Nanobody design against a nonstructural protein

The target was a nonstructural protein, possibly just one domain of it: MKYFVFAIRDAKVGFMAPTVEQNAPSAVRNFEHAVQNSFSLMNSHPGDYDLYQIGTFDSDSGEIEKQLPEHLCSASDIVR

The starting nanobody, numbered sequentially along the chain: EVQLVESGGGLVQAGGSLRLSCVASGITISDDLMAWYRQPPGNERDWVATILDDRTFYADSVKGRFTVSRDNAKNTLYLQMNSLEPEDTATYYCWDLDENIWGQGTLVTVSS

This is the structural model for those sequences.
């Protein structure tokens, strides 16, 4: 089964630890939820955080394939 | 009976525009997480766009050219596709992720 690998990029630090989701819409929904948390840095400094798709994961083989990071959304588009 | 039905596909020349529709029946799609996907010939389905509440998100390859929208009164999801390129040739599917229901797809062919 094919999964996708996502990571949030912090403009000040670099990419945060990646997560695996079944599809991009689910990753976007999870990112939105995290950004809406009023105690998170992503809520208070949304200009610094963006969500990217960075690879794939095959659950049958255990193989991870990288891709050029594809931008999915900005935290500043969520905290408006 | 629950279904999503896409329409509006066809043959268009590069630089042209199409508007796809996805009409839902048996469910109400307002406030659902919805997406458009496309499957180019001989390839897997690729994410195109997502709508969540009143927010929209796009793959880089279509950003600025495609616009997703939802008309709750008509229970319909739309994809406005502008500045079409041959690489946009694919079967386009709508997906209601909350109900886990796909449409049957509508073919878009972009000729050079």
């Amino acid at each position: 089964m094919k999964y996708f690998v996502f990571a949030i990029r912090d403009a000040k630090v670099g990419f945060m630890a990646p997560t695996v989701e079944q599809n991009a819409p689910s990753a976007v929904r999870n990112f939105e939820h995290a950004v809406q948390n009023s105690f998170s840095l992503m809520n208070s400094h949304p200009g610094d955080y963006d969500l990217y798709q960075i690879g794939t994961f095959d659950s049958d083989s255990g193989e991870i394939e990288k891709q050029l990071p594809e931008h999915l959304c900005s935290a500043s588009d969520i905290v408006r | 009976e629950v279904q999503l039905v896409e329409s509006g596909g066809g043959l268009v020349q590069a630089g042209g525009s199409l508007r796809l529709s996805c009409v839902a029946s048996g469910i109400t799609i307002s406030d659902d997480l919805m997406a458009w996907y496309r499957q180019p010939p001989g390839n897997e389905r690729d994410w195109v766009a997502t709508i969540l509440d009143d927010r929209t998100f796009y793959a880089d390859s279509v950003k600025g050219r495609f616009t997703v929208s939802r008309d709750n009164a008509k229970n319909t999801l739309y994809l406005q596709m502008n500045s079409l390129e041959p690489e946009d040739t694919a079967t386009y599917y709508c997906w209601d992720l909350d109900e886990n229901i796909w449409g049957q797809g509508t073919l878009v062919t972009v000729s050079s």

All structures and binding effects here were computed rather than measured, so they could be mistaken.

The first trial changed T to Y at position 50 and L to Q at position 52, both in CDR2. Binding probably deteriorated sharply from the starting design, which remained the template. T50 had rested on target P25, and L52 on target R29 and E32. The variant had no reliable placement; tyrosine may have crowded the proline, or glutamine lost nonpolar contact.

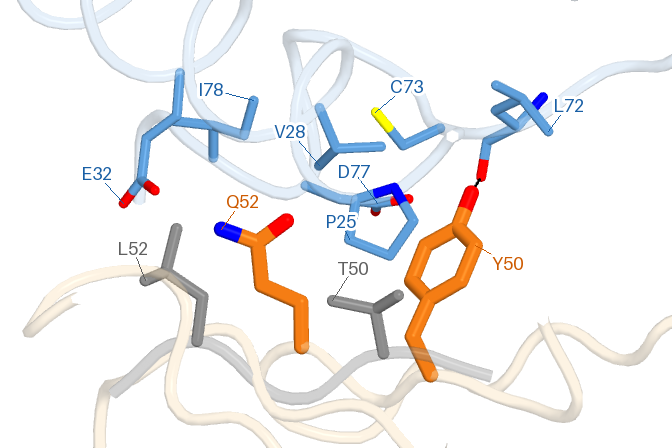
T to Y at 50 and L to Q at 52 near target P25, V28 and E32, with old side chains gray, new ones orange and target residues blue. Throughout, dashed lines are the polar contacts of just the one model drawn; a bond that most other predictions lack is treated as absent in the text.

Next came A to V at position 35 in CDR1, with Y to E at position 58 in CDR2. This variant was expected to bind less tightly than the template. A35 had touched target P25, while Y58 only grazed target H71 and L72. With no dependable model, neither the added bulk nor the new charge could be singled out.

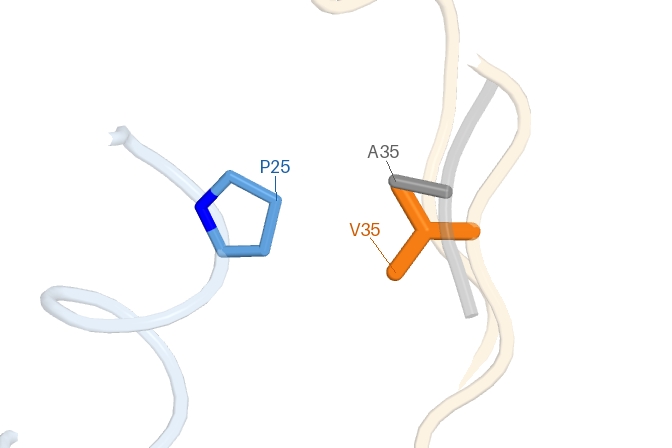
A to V at 35, beside target P25.

Introduced together, L to I at position 33 in CDR1 and F to I at position 57 gave a badly compromised predicted affinity. L33 had lain against target P25 and R29, and F57 against target V28 and C73. The new arrangement was uncertain, but both replacements were hydrophobic, suggesting that shape mattered too.

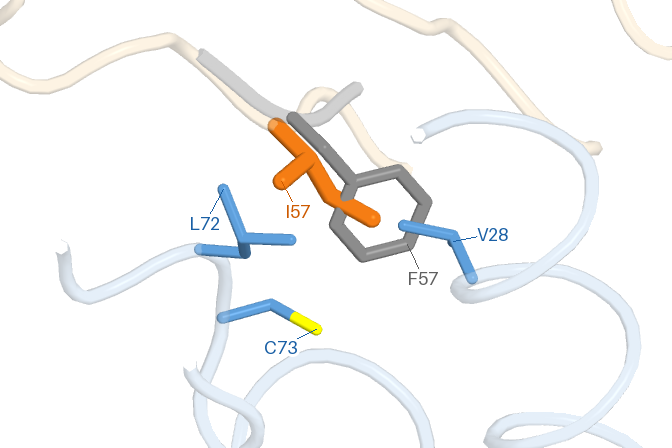
F to I at 57, with target V28, L72 and C73.

With T to N at position 28 in CDR1 and F to W at position 57, the modelled complex seemed far more loosely bound and its geometry was unclear. Binder T28 had made no lasting contact, so the larger ring facing target V28 and C73 was the likelier cause.

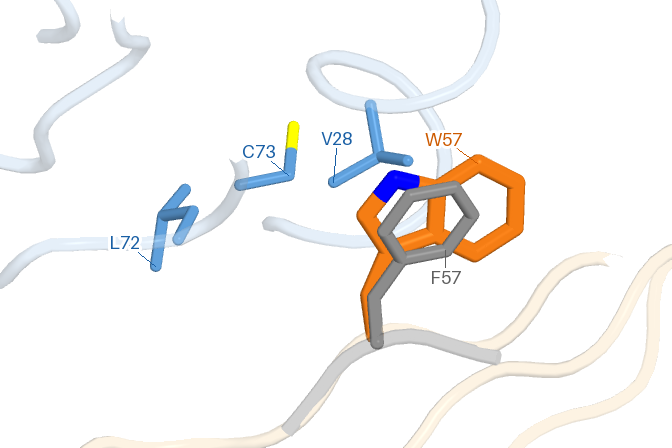
F to W at 57, overlaid on the earlier design's pose, with target V28, L72 and C73.

The variant with only L to R at position 52 was predicted to be a much weaker binder and could not be placed reliably. Leucine had contacted target R29 and E32. Arginine might have paired with the glutamate, but plausibly brought too much length and positive charge beside R29.

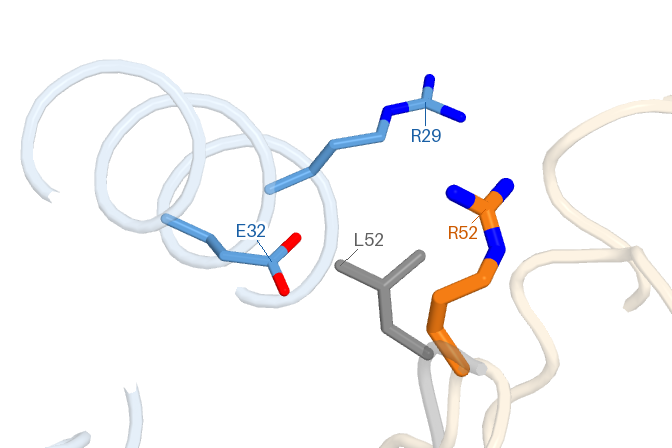
L to R at 52, overlaid on the earlier design's pose, with target R29 and E32.

For R to K at position 55 in CDR2, the prediction was that binding went up, and this became the template. Lysine kept arginine's salt bridge to target E32 and its contact with target I78, but lost the hydrogen bond to the I78 backbone. Binder D60 stopped leaning on target H71, and binder D53 no longer sat close to E32. Easing that repulsion between acids may have helped.

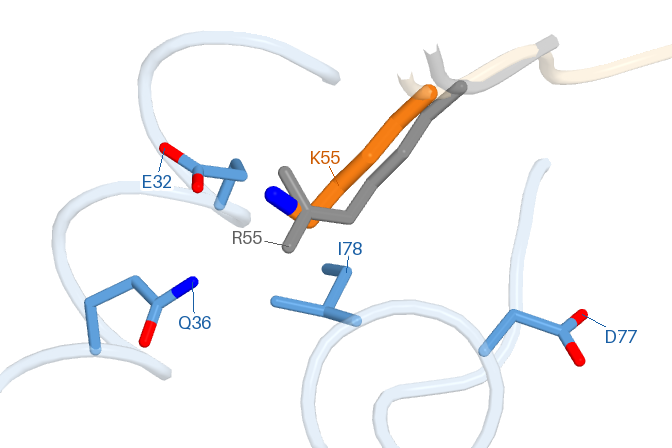
R to K at 55, with target E32, Q36, D77 and I78.

With L to G at position 33 and W to M at position 95 in CDR3, binding probably deteriorated severely. No trustworthy structure emerged. Glycine removed the side chain covering target P25 and R29, and methionine replaced the broad ring against target N23, so either could have cost contact surface.

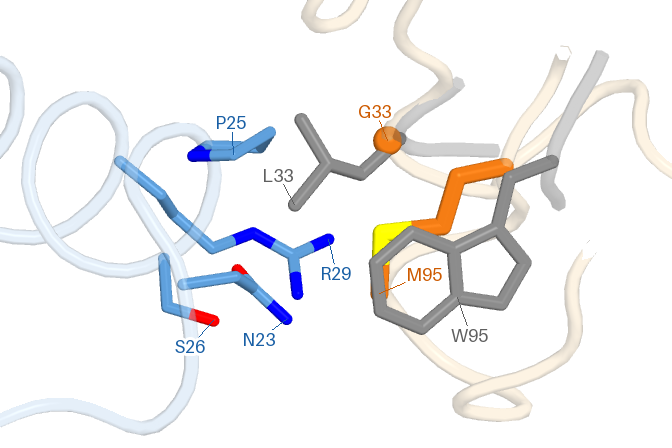
L to G at 33 and W to M at 95, with target N23, P25 and R29.

The variant carrying L to I at position 33 and T to V at position 50 was expected to bind far less tightly. V50 still touched target P25, but I33 reached only target R29. Binder W47 also left P25, and K55 lost its salt bridge. New contacts from binder W95 to P25 and binder L97 to target S26 apparently did not compensate.

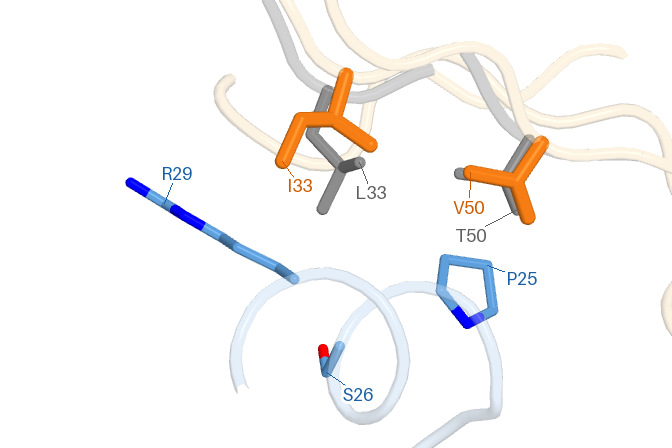
L to I at 33 and T to V at 50, with target P25, S26 and R29.

Introducing L to D at position 33 and A to Y at position 35 greatly compromised the computed affinity, leaving no credible pose. Both original residues had touched target P25. Aspartate could in principle pair with target R29, but a charge and a bulky ring probably suited the nonpolar proline poorly.

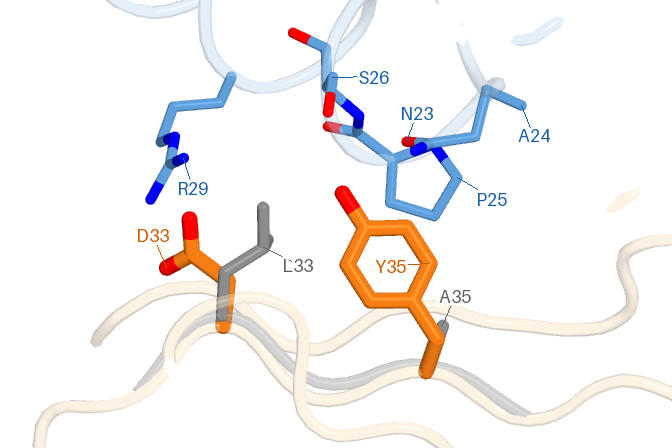
L to D at 33 and A to Y at 35, overlaid on the earlier design's pose, with target P25 and R29.

With F to V at position 57 and Y to A at position 58, the predicted complex seemed more loosely bound. V57 held target V28 and C73 but, unlike phenylalanine, missed target I78. A58 skimmed target L72, as tyrosine had. Binder K55 lost both E32 and I78, although binder W47 gained V28 and D60 added contacts with target H71. Reduced coverage of I78 was a plausible cause.

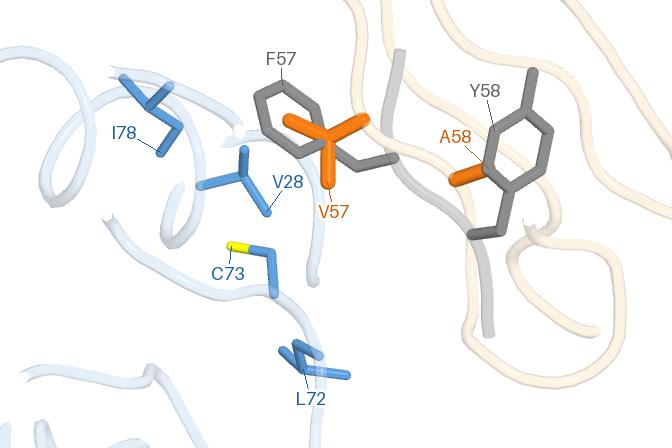
F to V at 57 and Y to A at 58, with target V28, L72, C73 and I78.

Combining T to V at position 50 with L to R at position 97 in CDR3 made a far weaker predicted binder, with no settled pose. Both positions had contacted target P25. Valine roughly matched threonine in size, so suspicion fell more on arginine, which put a charge beside the proline and near target R29.

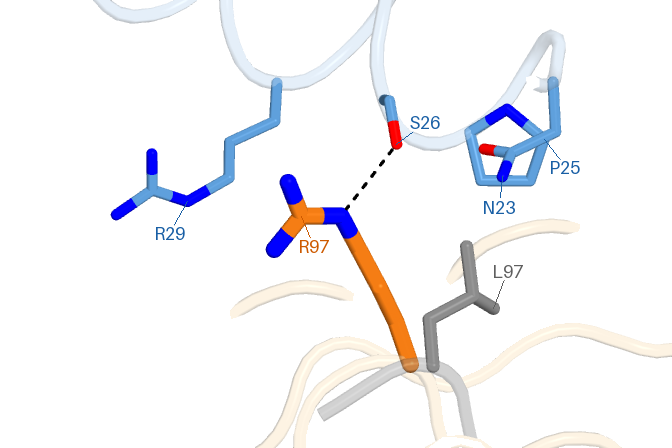
L to R at 97, with target N23, P25, S26 and R29.

For L to A at position 33 and D to N at position 98 in CDR3, computed binding was down steeply and the placement was unreliable. Alanine offered less surface to target P25 and R29, while neutral asparagine could not keep D98's salt bridge to R29. Either loss could have mattered.

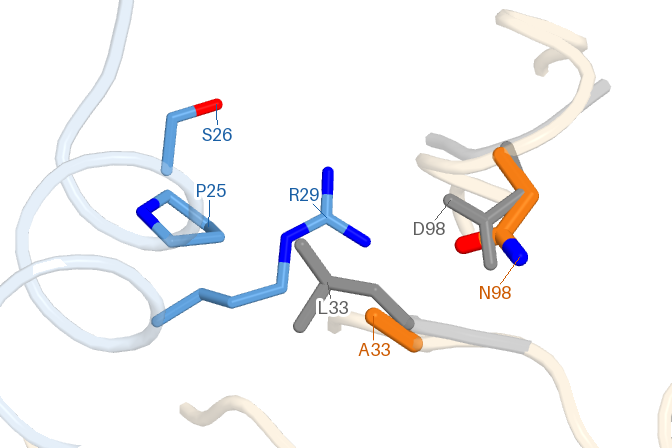
L to A at 33 and D to N at 98, overlaid on the earlier design's pose, with target P25, S26 and R29.

With L to I at position 33 and L to R at position 52, binding probably deteriorated greatly, again without a convincing structure. Both leucines had rested against target R29. Arginine alone had already been heavily penalized, so this said little about isoleucine.

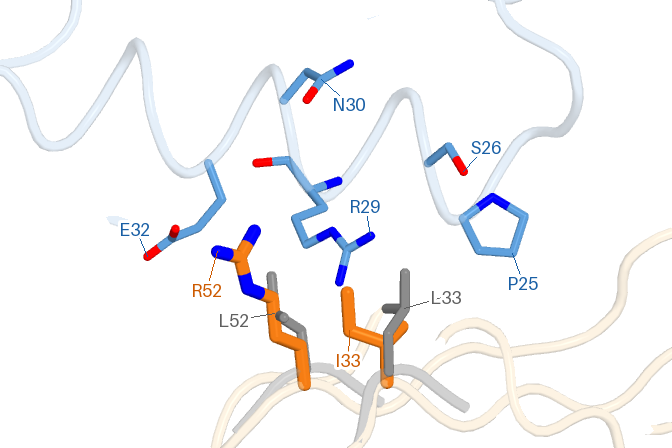
L to I at 33 and L to R at 52, overlaid on the earlier design's pose, with target P25, R29 and E32.

The variant with L to T at position 52 and L to V at position 97 was expected to bind more tightly, and it became the template. T52 kept leucine's contacts with target R29 and E32 and added a hydrogen bond to E32, while V97 stayed on target P25. Binder F57 also reached E32, and binder D54 hydrogen bonded to target Q36, though it sat close to E32's like charge. Binder W47 left target A24, and the salt bridges from binder K55 to E32 and binder E44 to target K2 disappeared. Threonine's short reach and hydroxyl may have suited this site, but neither change was tested alone.

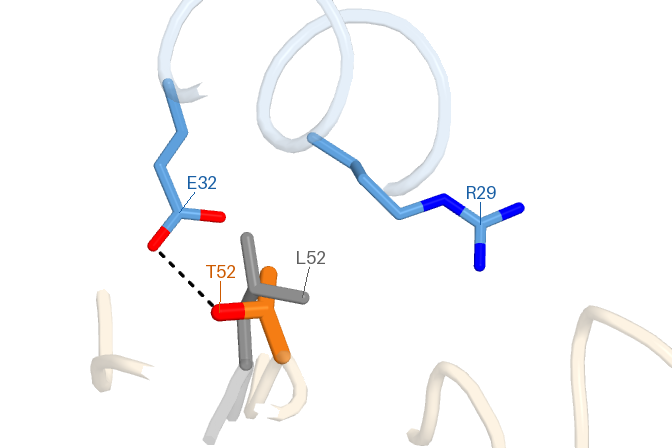
L to T at 52, with target R29 and E32.

Introduced by itself, F to W at position 57 severely compromised the predicted affinity. Phenylalanine had been nestled among target V28, E32, C73 and I78. Tryptophan gave no reliable pose, and was presumably too large for that space.

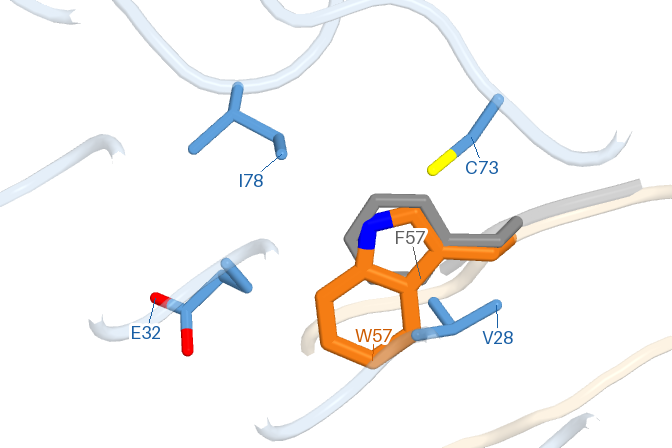
F to W at 57, with target V28, E32, C73 and I78.

With T to I at position 50 and Y to V at position 58, the modelled complex seemed more tightly bound, and both changes were kept. I50 retained target P25 and extended to target V28, while V58 remained marginal at target L72. Binder K55 settled against target E32, but binder A35 and W47 left P25, and binder D46 approached the like charge of target E70. Isoleucine's added nonpolar contact was the likeliest benefit, though it was not isolated.

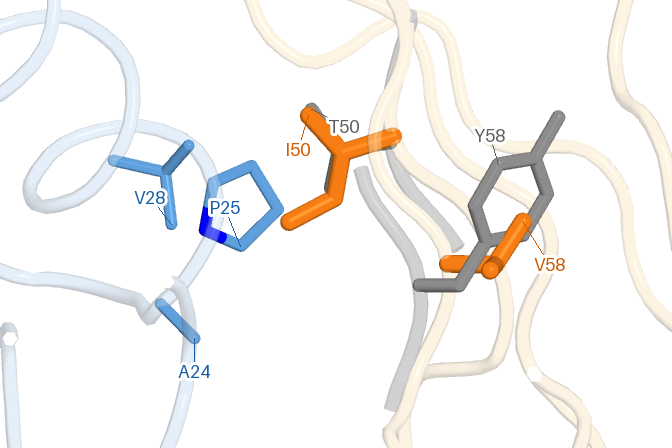
T to I at 50 and Y to V at 58, with target A24, P25 and V28.

That design, carrying I50, T52, K55, V58 and V97, was the best overall, with a confidently modelled interface and far better predicted binding than the start: EVQLVESGGGLVQAGGSLRLSCVASGITISDDLMAWYRQPPGNERDWVAIITDDKTFVADSVKGRFTVSRDNAKNTLYLQMNSLEPEDTATYYCWDVDENIWGQGTLVTVSS

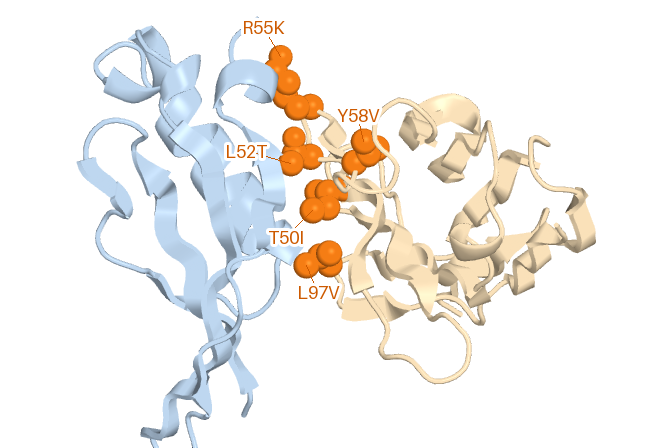
The final complex, with the target pale blue, the binder pale orange and changed side chains as orange spheres.

The predictions favored closely fitted, mostly nonpolar side chains around target P25 and V28, supplied by binder L33, Y37, I50, F57 and V97. Position 57 did best as phenylalanine, which also covered target C73 and I78. Every variant replacing L33 fared far worse, though always with a second change. Binder W47 on target A24 and L72, and W95 on target N23, extended this surface.

Around the charged residues, the favored design had a short hydrogen bonding threonine at 52 for target E32, lysine at 55 against E32 and I78, and aspartate at 98 for target R29. Binder D54, D60 and K63 added polar links to target Q36, H71 and D77, respectively. The clearest things to avoid were arginine at 52 and tryptophan at 57, each predicted to be very damaging alone. Paired changes also argued, less firmly, against large rings or charges beside target P25.